This site poses a mixed chemical problem: its strands expose hydrophobic side chains among numerous glutamates, so a binder has to cover greasy surface without stranding charges away from water. The target is a DUF4926 domain-containing protein from Pseudomonadota, and the binder is an antibody Fv. All structures and binding outcomes here are computed, not measured.

Target: MSAMKENDTFQLSRPVEAELIGEHTAVTLPTGTTVAVVLVFGDPTSPEAYEIEAYLPETDRYALATIAARDI

Starting Fv: VH: QVQLVQSGAEVKKPGASVKVSCKASGYSFGGRLINWMRQAPGQGLEWMGWIQPSGVIKKYADKFQGRVTFTLDTSISTAYMELSRLRSDDTAVYYCARLIYGRSEFRSYWGQGTLVTVSS VL: DVVMTQSPLSLPVTLGQPASISCRSSQSLVNSGGKNALHWYLQKPGQSPQLLIYKASNRASGVPDRFSGSGSGTDFTLKISRVEAEDVGVYYCMQIRYTPYTFGQGTKLEIK

Predicted starting complex, target first:
């Protein structure tokens, strides 16, 4: 799989620990959650990690997490 | 309230090592990158690398590769930066920081800095 | 490494007057999402850096609207429309497009 880019979306293949925006409290994003890449960490042609954002419709909240490129 | 609190100032001789701690509070420690920067007296800022508190992701700037080690103690929400084989030009204030430039959140949280003085 | 060049390095300003700081990068900072990975920090005397502007032009939370950022690609500008005493410190641009992440040399703003 080629490197992901800012604004790409994908579904999580495993649960991911995330943080609710504003409150900074932990939330687990389940497998299958659709997330957007909001920042690429490392070399853009060979990223090491991504910042991802998820919208949580049940609570009308957003969550952020950092995920290793190899875990996508 | 997010806080990063660093260990106190250190005085070291050339050739020694220093280990600076960065204790996080007010947020979930797990998945967020901790960046390390330094600032020599009267000089600008220099990025040293990052570590994800889970320990899965580490990046060292090439300049420090082989001399710097980032570690964690997740039980006390603390990140560590150890710099070995110290030289006089390693004298600097060392910072840990959580830098967030997401789509919906835009924050930076910096520790208060730790002065490390390396002198013969 | 991406070289970040600030000018001026020293900026004495009369209270109430405008100030302008330039930052130039050796490579384009436009990311794959079309945003500039260029951020501005202020380090007040004796303090840690604080974020002012992110992605070239967006004010961070709590930053007064007298601060604005502009530019794209390789040329960026931070403006203060009306300098106040609390604005004293060193201003840095920072790029996070390419590792190692790099800062400009800093611009020291002083009230004259």
């Amino acid at each position: 799989m080629s490197a992901m880019k800012e604004n790409d979306t994908f579904q999580l293949s495993r649960p991911v620990e995330a943080e609710l925006i504003g409150e900074h409290t932990a939330v687990t994003l389940p497998t299958g959650t659709t997330v957007a890449v909001v920042l690429v960490f490392g070399d853009p042609t060979s990223p090491e990690a991504y910042e991802i954002e998820a919208y949580l419709p049940e609570t009308d909240r957003y969550a952020l997490a950092t995920i290793a490129a190899r875990d996508i | 309230q997010v806080q990063l609190v660093q260990s106190g100032a250190e005085v070291k001789k050339p050739g020694a090592s220093v280990k600076v701690s960065c204790k996080a509070s007010g947020y979930s420690f797990g998945g967020r990158l901790i960046n390390w920067m330094r600032q020599a007296p009267g000089q600008g800022l220099e990025w040293m690398g990052w570590i994800q508190p889970s320990g899965v992701i580490k990046k060292y700037a090439d300049k420090f590769q082989g001399r710097v080690t980032f570690t964690l103690d997740t039980s006390i929400s603390t990140a560590y930066m150890e710099l070995s084989r110290l030289r006089s030009d390693d004298t600097a204030v060392y910072y840990c920081a959580r830098l967030i430039y997401g789509r919906s959140e835009f924050r930076s949280y910096w520790g208060q800095g730790t002065l490390v003085t390396v002198s013969s | 490494d991406v070289v970040m060049t600030q000018s001026p390095l020293s900026l004495p300003v009369t209270l109430g007057q405008p100030a302008s700081i330039s930052c130039r990068s050796s490579q384009s900072l436009v990311n794959s999402g079309g945003k500039n990975a260029l951020h501005w920090y202020l380090q007040k005397p004796g303090q840690s850096p604080q974020l002012l502007i992110y992605k070239a032009s967006n004010r961070a939370s709590g930053v007064p609207d007298r601060f604005s950022g502009s530019g794209s690609g390789t040329d960026f500008t931070l403006k203060i429309s009306r300098v106040e005493a609390e604005d004293v410190g060193v201003y840095y641009c920072m790029q996070i497009r390419y590792t190692p992440y790099t800062f400009g040399q800093g611009t020291k703003l002083e009230i004259k």

Binder residues carry HC (heavy chain) or LC (light chain), and unprefixed residues are the target's. Numbering is sequential along each chain. Each mutant is built on and compared with the reference, the best design so far.

## Mutant 1

Predicted binding after HC S28D and HC R98G is far worse than that of the starting reference. HC Ser28 pairs its backbone with His24, and HC Arg98 forms a salt bridge with Glu19. The mutant cannot be placed reliably, but deleting that bridge while adding an acid near glutamates is a plausible cause.

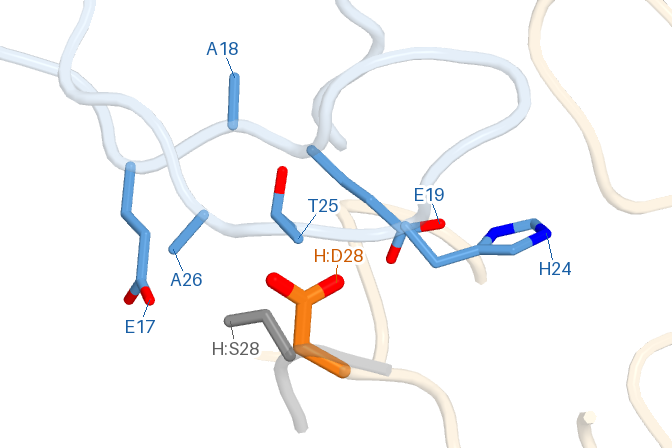
HC S28D overlaid on the reference pose near Glu19, His24 and Ala26, with the old side chain gray, the new one orange and target residues blue. Each close-up shows one of several predicted models, with close polar atoms joined by dashes; the description keeps to bonds found in a majority of the models.

## Mutant 2

HC Y27T with HC S28V is expected to leave the complex about as stable. HC Thr27 trades packing on His24 for a hydrogen bond to Glu19. HC Val28 loses the His24 backbone bond but lies against Glu19, Thr25 and Ala26. The HC Arg98 salt bridge also goes, so gains and losses may cancel. The reference stays.

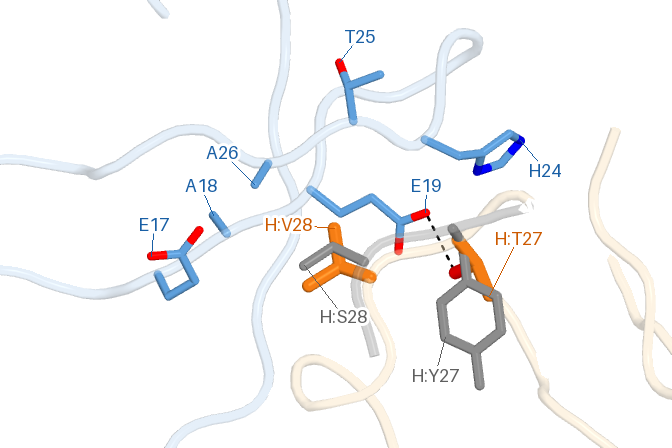
HC Y27T and HC S28V near Glu19, His24, Thr25 and Ala26.

## Mutant 3

For HC L33D with LC G33R, predicted affinity falls sharply, and no reliable pose emerges. In the reference, HC Leu33 rests on Phe41 and Thr66, while LC Gly33 grazes Glu6 and Asn7. Burying a carboxylate against Phe41 is probably costly, though the arginine may also crowd its surroundings.

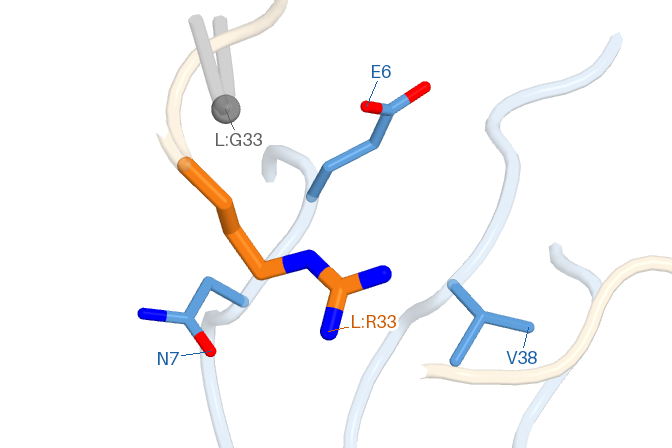
LC G33R near Glu6, Asn7 and Val38.

## Mutant 4

HC K59R and HC S104R yield a tighter predicted binder, which becomes the reference. HC Arg59 keeps the salt bridge to Glu48. Where HC Ser104 only hydrogen-bonds to Glu53, arginine forms a salt bridge with it, hydrogen-bonds to Tyr62 and packs against both. That broader contact may explain the gain, but neither substitution is tested alone.

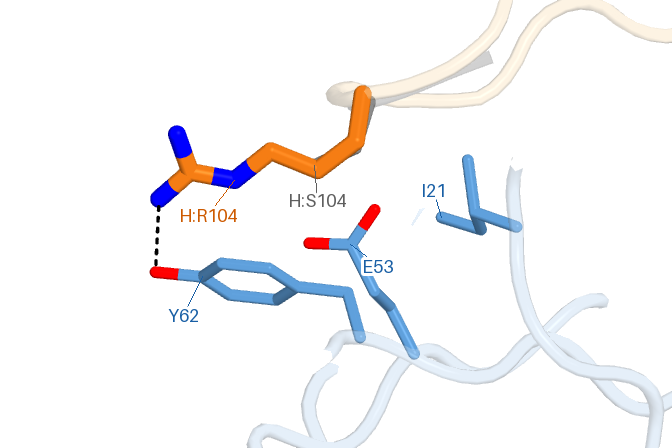
HC S104R near Ile21, Glu53 and Tyr62.

## Mutant 5

Compared with the reference, the binder carrying HC G26A and LC G33Y shows a large loss of computed affinity. HC Ala26 finds no lasting contact, while LC Tyr33 presses on Glu6 and Asn7, which glycine only brushes. HC Arg103 swaps its Glu53 salt bridge for a hydrogen bond to Asn7, suggesting that the added bulk disturbs its neighbours.

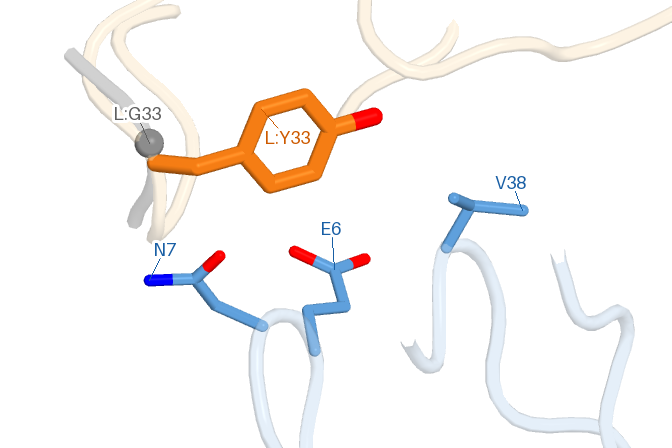
LC G33Y near Glu6, Asn7 and Val38, with the reference overlaid on the mutant's pose.

## Mutant 6

With LC N31R and LC Y98W, modelled binding gets much worse. LC Arg31 adds a salt bridge to its existing contact with Glu6, but LC Trp98 loses the tyrosine's packing on Pro44. A new ion pair is no guarantee, since both charges must shed water to form it.

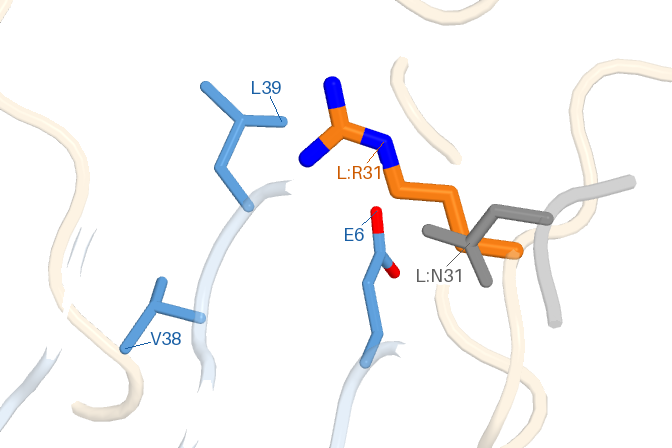
LC N31R near Glu6, Val38 and Leu39.

## Mutant 7

After HC Y27Q and HC G31I, predicted binding is far below that of the reference. HC Gln27 hardly reaches His24, where the tyrosine packs, and HC Glu105 loses its hydrogen bond to that histidine. HC Ile31 meets Ala18 and Glu19 but lacks the glycine's backbone bond to Thr66, perhaps because a branched residue reshapes the loop.

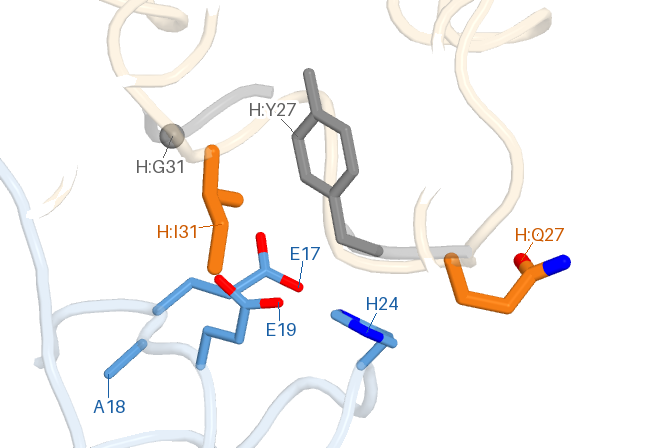
HC G31I and HC Y27Q near Ala18, Glu19 and His24.

## Mutant 8

HC R103K with HC R104H is expected to leave binding essentially unchanged, so neither is kept. HC Lys103 stays on Val38 and trades the Glu53 salt bridge for a hydrogen bond to Asn7. HC His104 still packs against Glu53 and Tyr62, with hydrogen bonds replacing its bridge. Glu53 apparently accepts neutral partners.

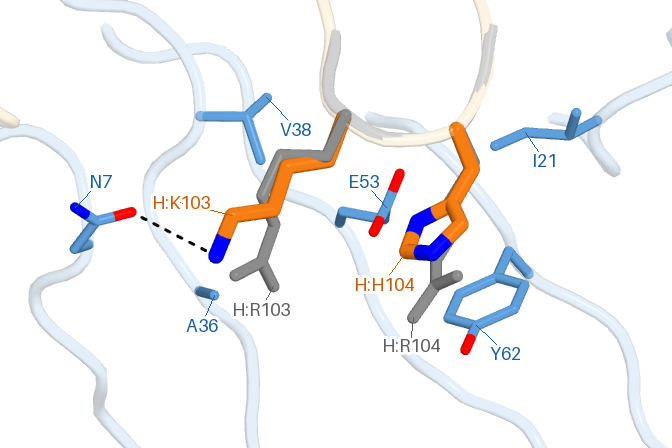
HC R103K and HC R104H near Asn7, Val38, Glu53 and Tyr62.

## Mutant 9

For HC R103I with LC S32D, computed affinity drops steeply. HC Ile103 keeps Val38 but loses the Glu53 bridge. LC Asp32 keeps Lys5 but forfeits the serine's hydrogen bonds to Glu6. Since mutant 8 tolerates losing that bridge, the acid beside Glu6 is the likelier culprit.

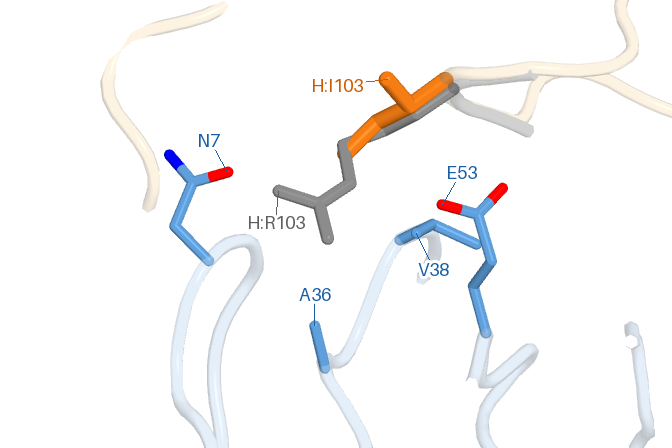
HC R103I near Ala36, Val38 and Glu53.

## Mutant 10

HC S28T and HC I100D give a tighter modelled binder, and both carry forward. The direct contacts don't explain it: HC Thr28 loses the His24 backbone bond, and HC Asp100, replacing an isoleucine that skims Leu64, sits near the like-charged Glu19. Indirect gains may matter, as HC Arg98 now hydrogen-bonds to His24, HC Arg59 leans on Glu48 and HC Glu105 on Leu64.

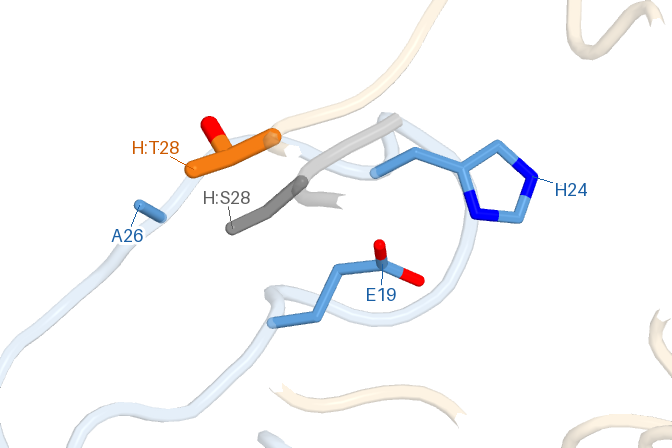
HC S28T near Glu19, His24 and Ala26.

## Mutant 11

Against this new reference, the binder with HC R32K and HC W50V loses predicted affinity. HC Lys32 keeps the Glu51 salt bridge but not the arginine's Thr66 hydrogen bond or Glu19 packing. HC Val50 reaches Phe41 but no longer Glu48. Each smaller residue seems to do only part of the job.

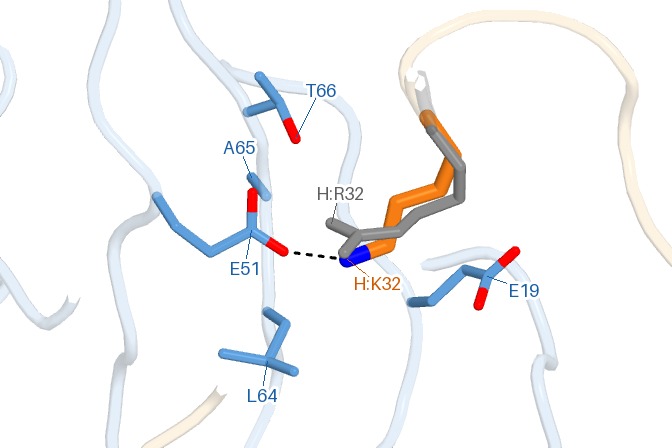
HC R32K near Glu19, Glu51 and Thr66.

## Mutant 12

When it comes to HC G31S and HC R59K, computed binding gets far worse. HC Lys59 retains both packing and salt bridge with Glu48, and HC Ser31, like the glycine, makes only glancing contact around Thr66. The contacts don't account for so large a drop.

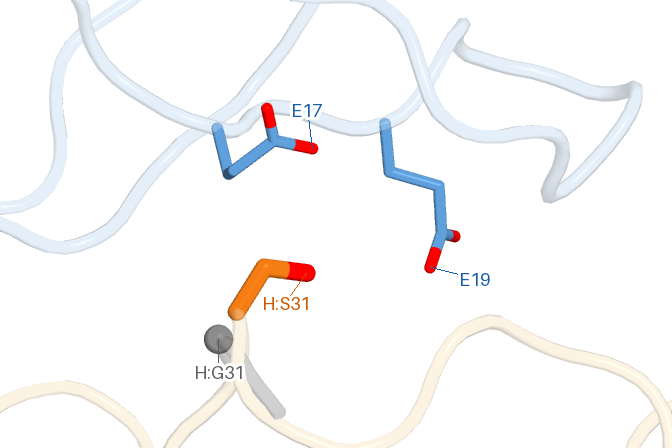
HC G31S near Glu17 and Glu19.

## Mutant 13

Binding after HC R103K and LC Y98R is predicted to be on par with the reference, which stays. HC Lys103 holds Val38 but drops the hydrogen bond to Asn7. LC Arg98 adds a salt bridge to Asp43 and, unlike the earlier tryptophan, preserves the Pro44 contact, which may be why it is tolerated.

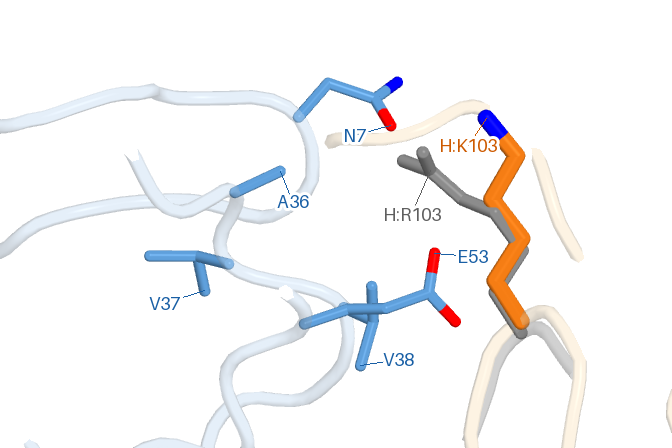
HC R103K near Asn7, Val38 and Glu53.

## Mutant 14

HC Y27L with HC L33G is expected to weaken the complex greatly. HC Leu27 improves contact with His24, but HC Gly33 gives up the leucine's packing on Phe41 and Thr66. HC Arg32 and HC Gln52 also lose their hydrogen bonds to Thr66, so the leucine may support the polar contacts around it.

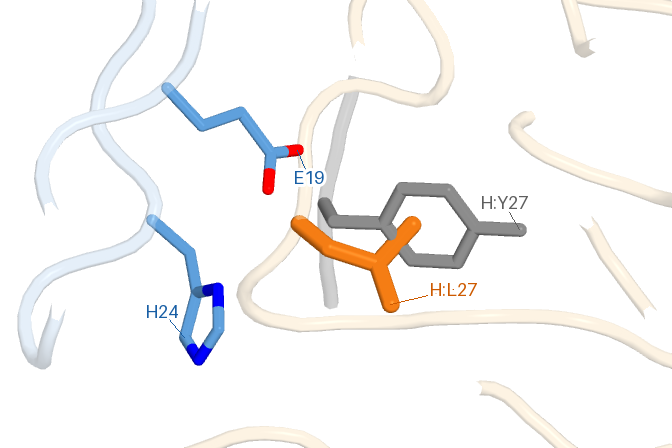
HC Y27L near Glu19 and His24.

## Mutant 15

For HC I57P with HC R98K, modelled affinity falls. HC Pro57 touches Arg70 instead of the isoleucine's partners, Ala49 and Ala68. HC Lys98 keeps the Glu19 bridge but loses the His24 hydrogen bond. Either loss could outweigh the His24 contacts that HC Tyr27 and HC Thr28 gain.

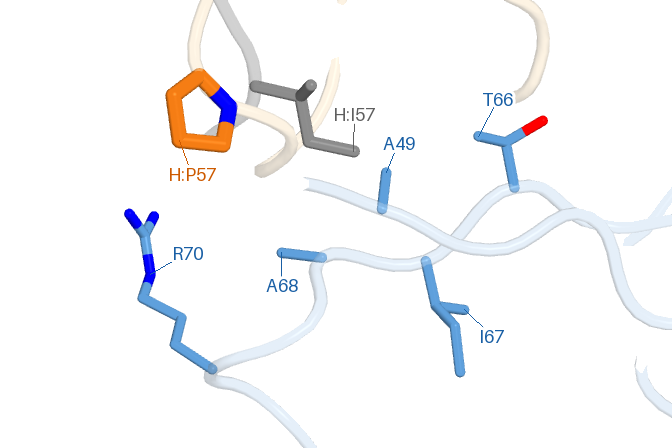
HC I57P near Ala49, Ala68 and Arg70.

## Mutant 16

HC G31S and HC E105S yield a much looser predicted binder. HC Ser105 only grazes Leu64, where the glutamate packs, HC Ser31 adds no firm contact, and HC Arg32 loses its bond to Thr66. Every replacement of HC Gly31 so far accompanies a large loss, hinting at a backbone that needs glycine.

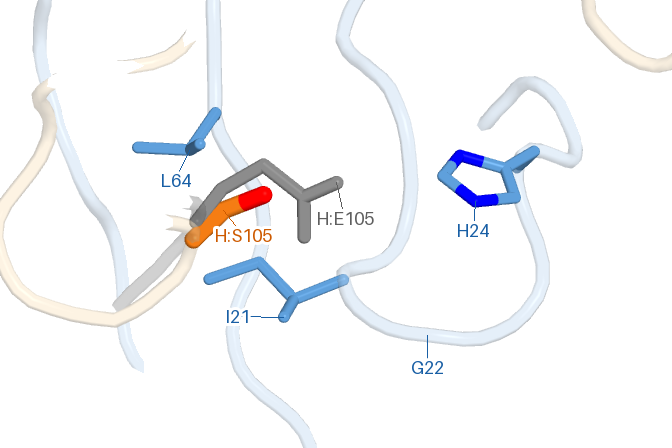
HC E105S near Ile21, His24 and Leu64.

## Mutant 17

The binder carrying HC R104Q and LC Y101L shows no real change in computed affinity, and the reference stays. HC Gln104 still packs against Ile21, Glu53 and Tyr62, with a backbone hydrogen bond replacing the salt bridge, so charge again looks dispensable there. LC Leu101 loses only faint contact with Phe41 and Gly42. On Phe41, HC Tyr101 takes over from HC Leu33.

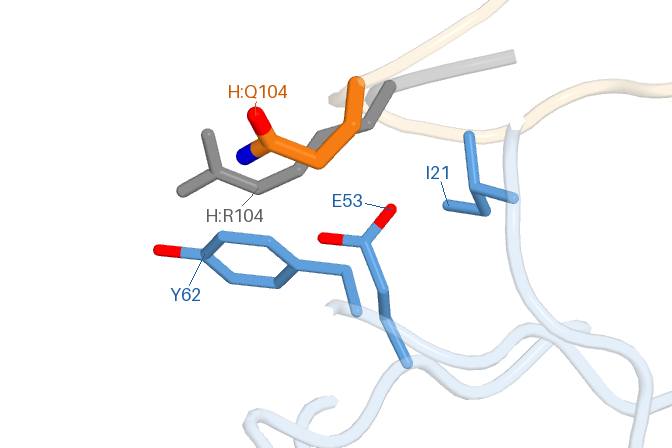
HC R104Q near Ile21, Glu53 and Tyr62.

## Mutant 18

With HC V56G and HC R103F, predicted binding gets better, and both are kept. HC Gly56 makes a backbone hydrogen bond to Arg70, which the valine scarcely touches. HC Phe103 gives up Asn7 but spreads from Val38 across Ala36, Val37 and Glu53, bonding to the last through its backbone. HC Tyr101 also settles on Leu39 and Phe41 and bonds to Glu51. Better hydrophobic coverage is a plausible reason, though the credit belongs to the pair.

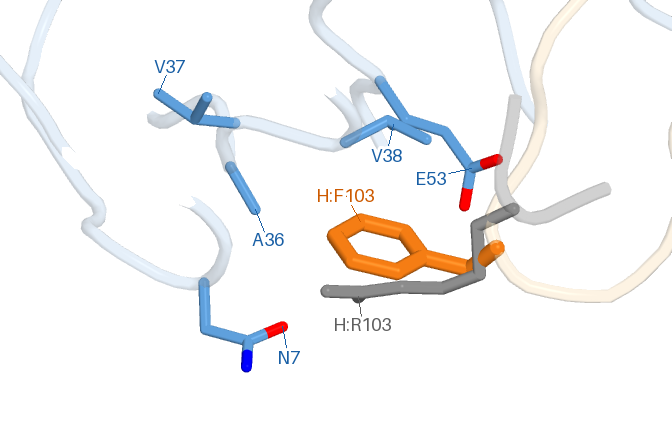
HC R103F near Ala36, Val37, Val38 and Glu53.

## What the target wants

Mutant 18 is the overall best, predicted to bind far better than the start. It carries HC S28T, V56G, K59R, I100D, R103F and S104R, with the LC unchanged.

Final Fv: VH: QVQLVQSGAEVKKPGASVKVSCKASGYTFGGRLINWMRQAPGQGLEWMGWIQPSGGIKRYADKFQGRVTFTLDTSISTAYMELSRLRSDDTAVYYCARLDYGFREFRSYWGQGTLVTVSS VL: DVVMTQSPLSLPVTLGQPASISCRSSQSLVNSGGKNALHWYLQKPGQSPQLLIYKASNRASGVPDRFSGSGSGTDFTLKISRVEAEDVGVYYCMQIRYTPYTFGQGTKLEIK

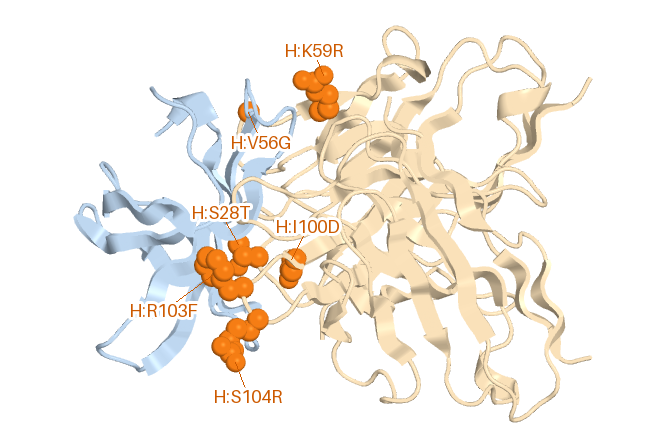
The final complex, with the target pale blue, the binder pale orange and side chains that differ from the start as orange spheres.

Because substitutions come in pairs, preferences at single positions are inferences. The predictions favor hydrophobic cover for the strands: HC Phe103 over Ala36 to Val38, HC Leu33, HC Trp50 and HC Tyr101 around Phe41, and HC Ile57 on Ala49 and Ala68. They favor arginine at HC 32, 59 and 98, facing Glu51, Glu48 and Glu19 respectively, while HC 104 accepts arginine, histidine or glutamine. Small residues suit HC 31, HC 56 and LC 33, all glycine, and LC 32, where serine hydrogen-bonds to Glu6.

The predictions argue against stripping or charging HC Leu33, enlarging HC Gly31 or LC Gly33, putting an acid at LC 32, and losing the contact between LC 98 and Pro44. They also give no support to adding positive charge indiscriminately: acidic as this site is, the best design gains an aspartate at HC 100 and trades an arginine for an aromatic ring at HC 103.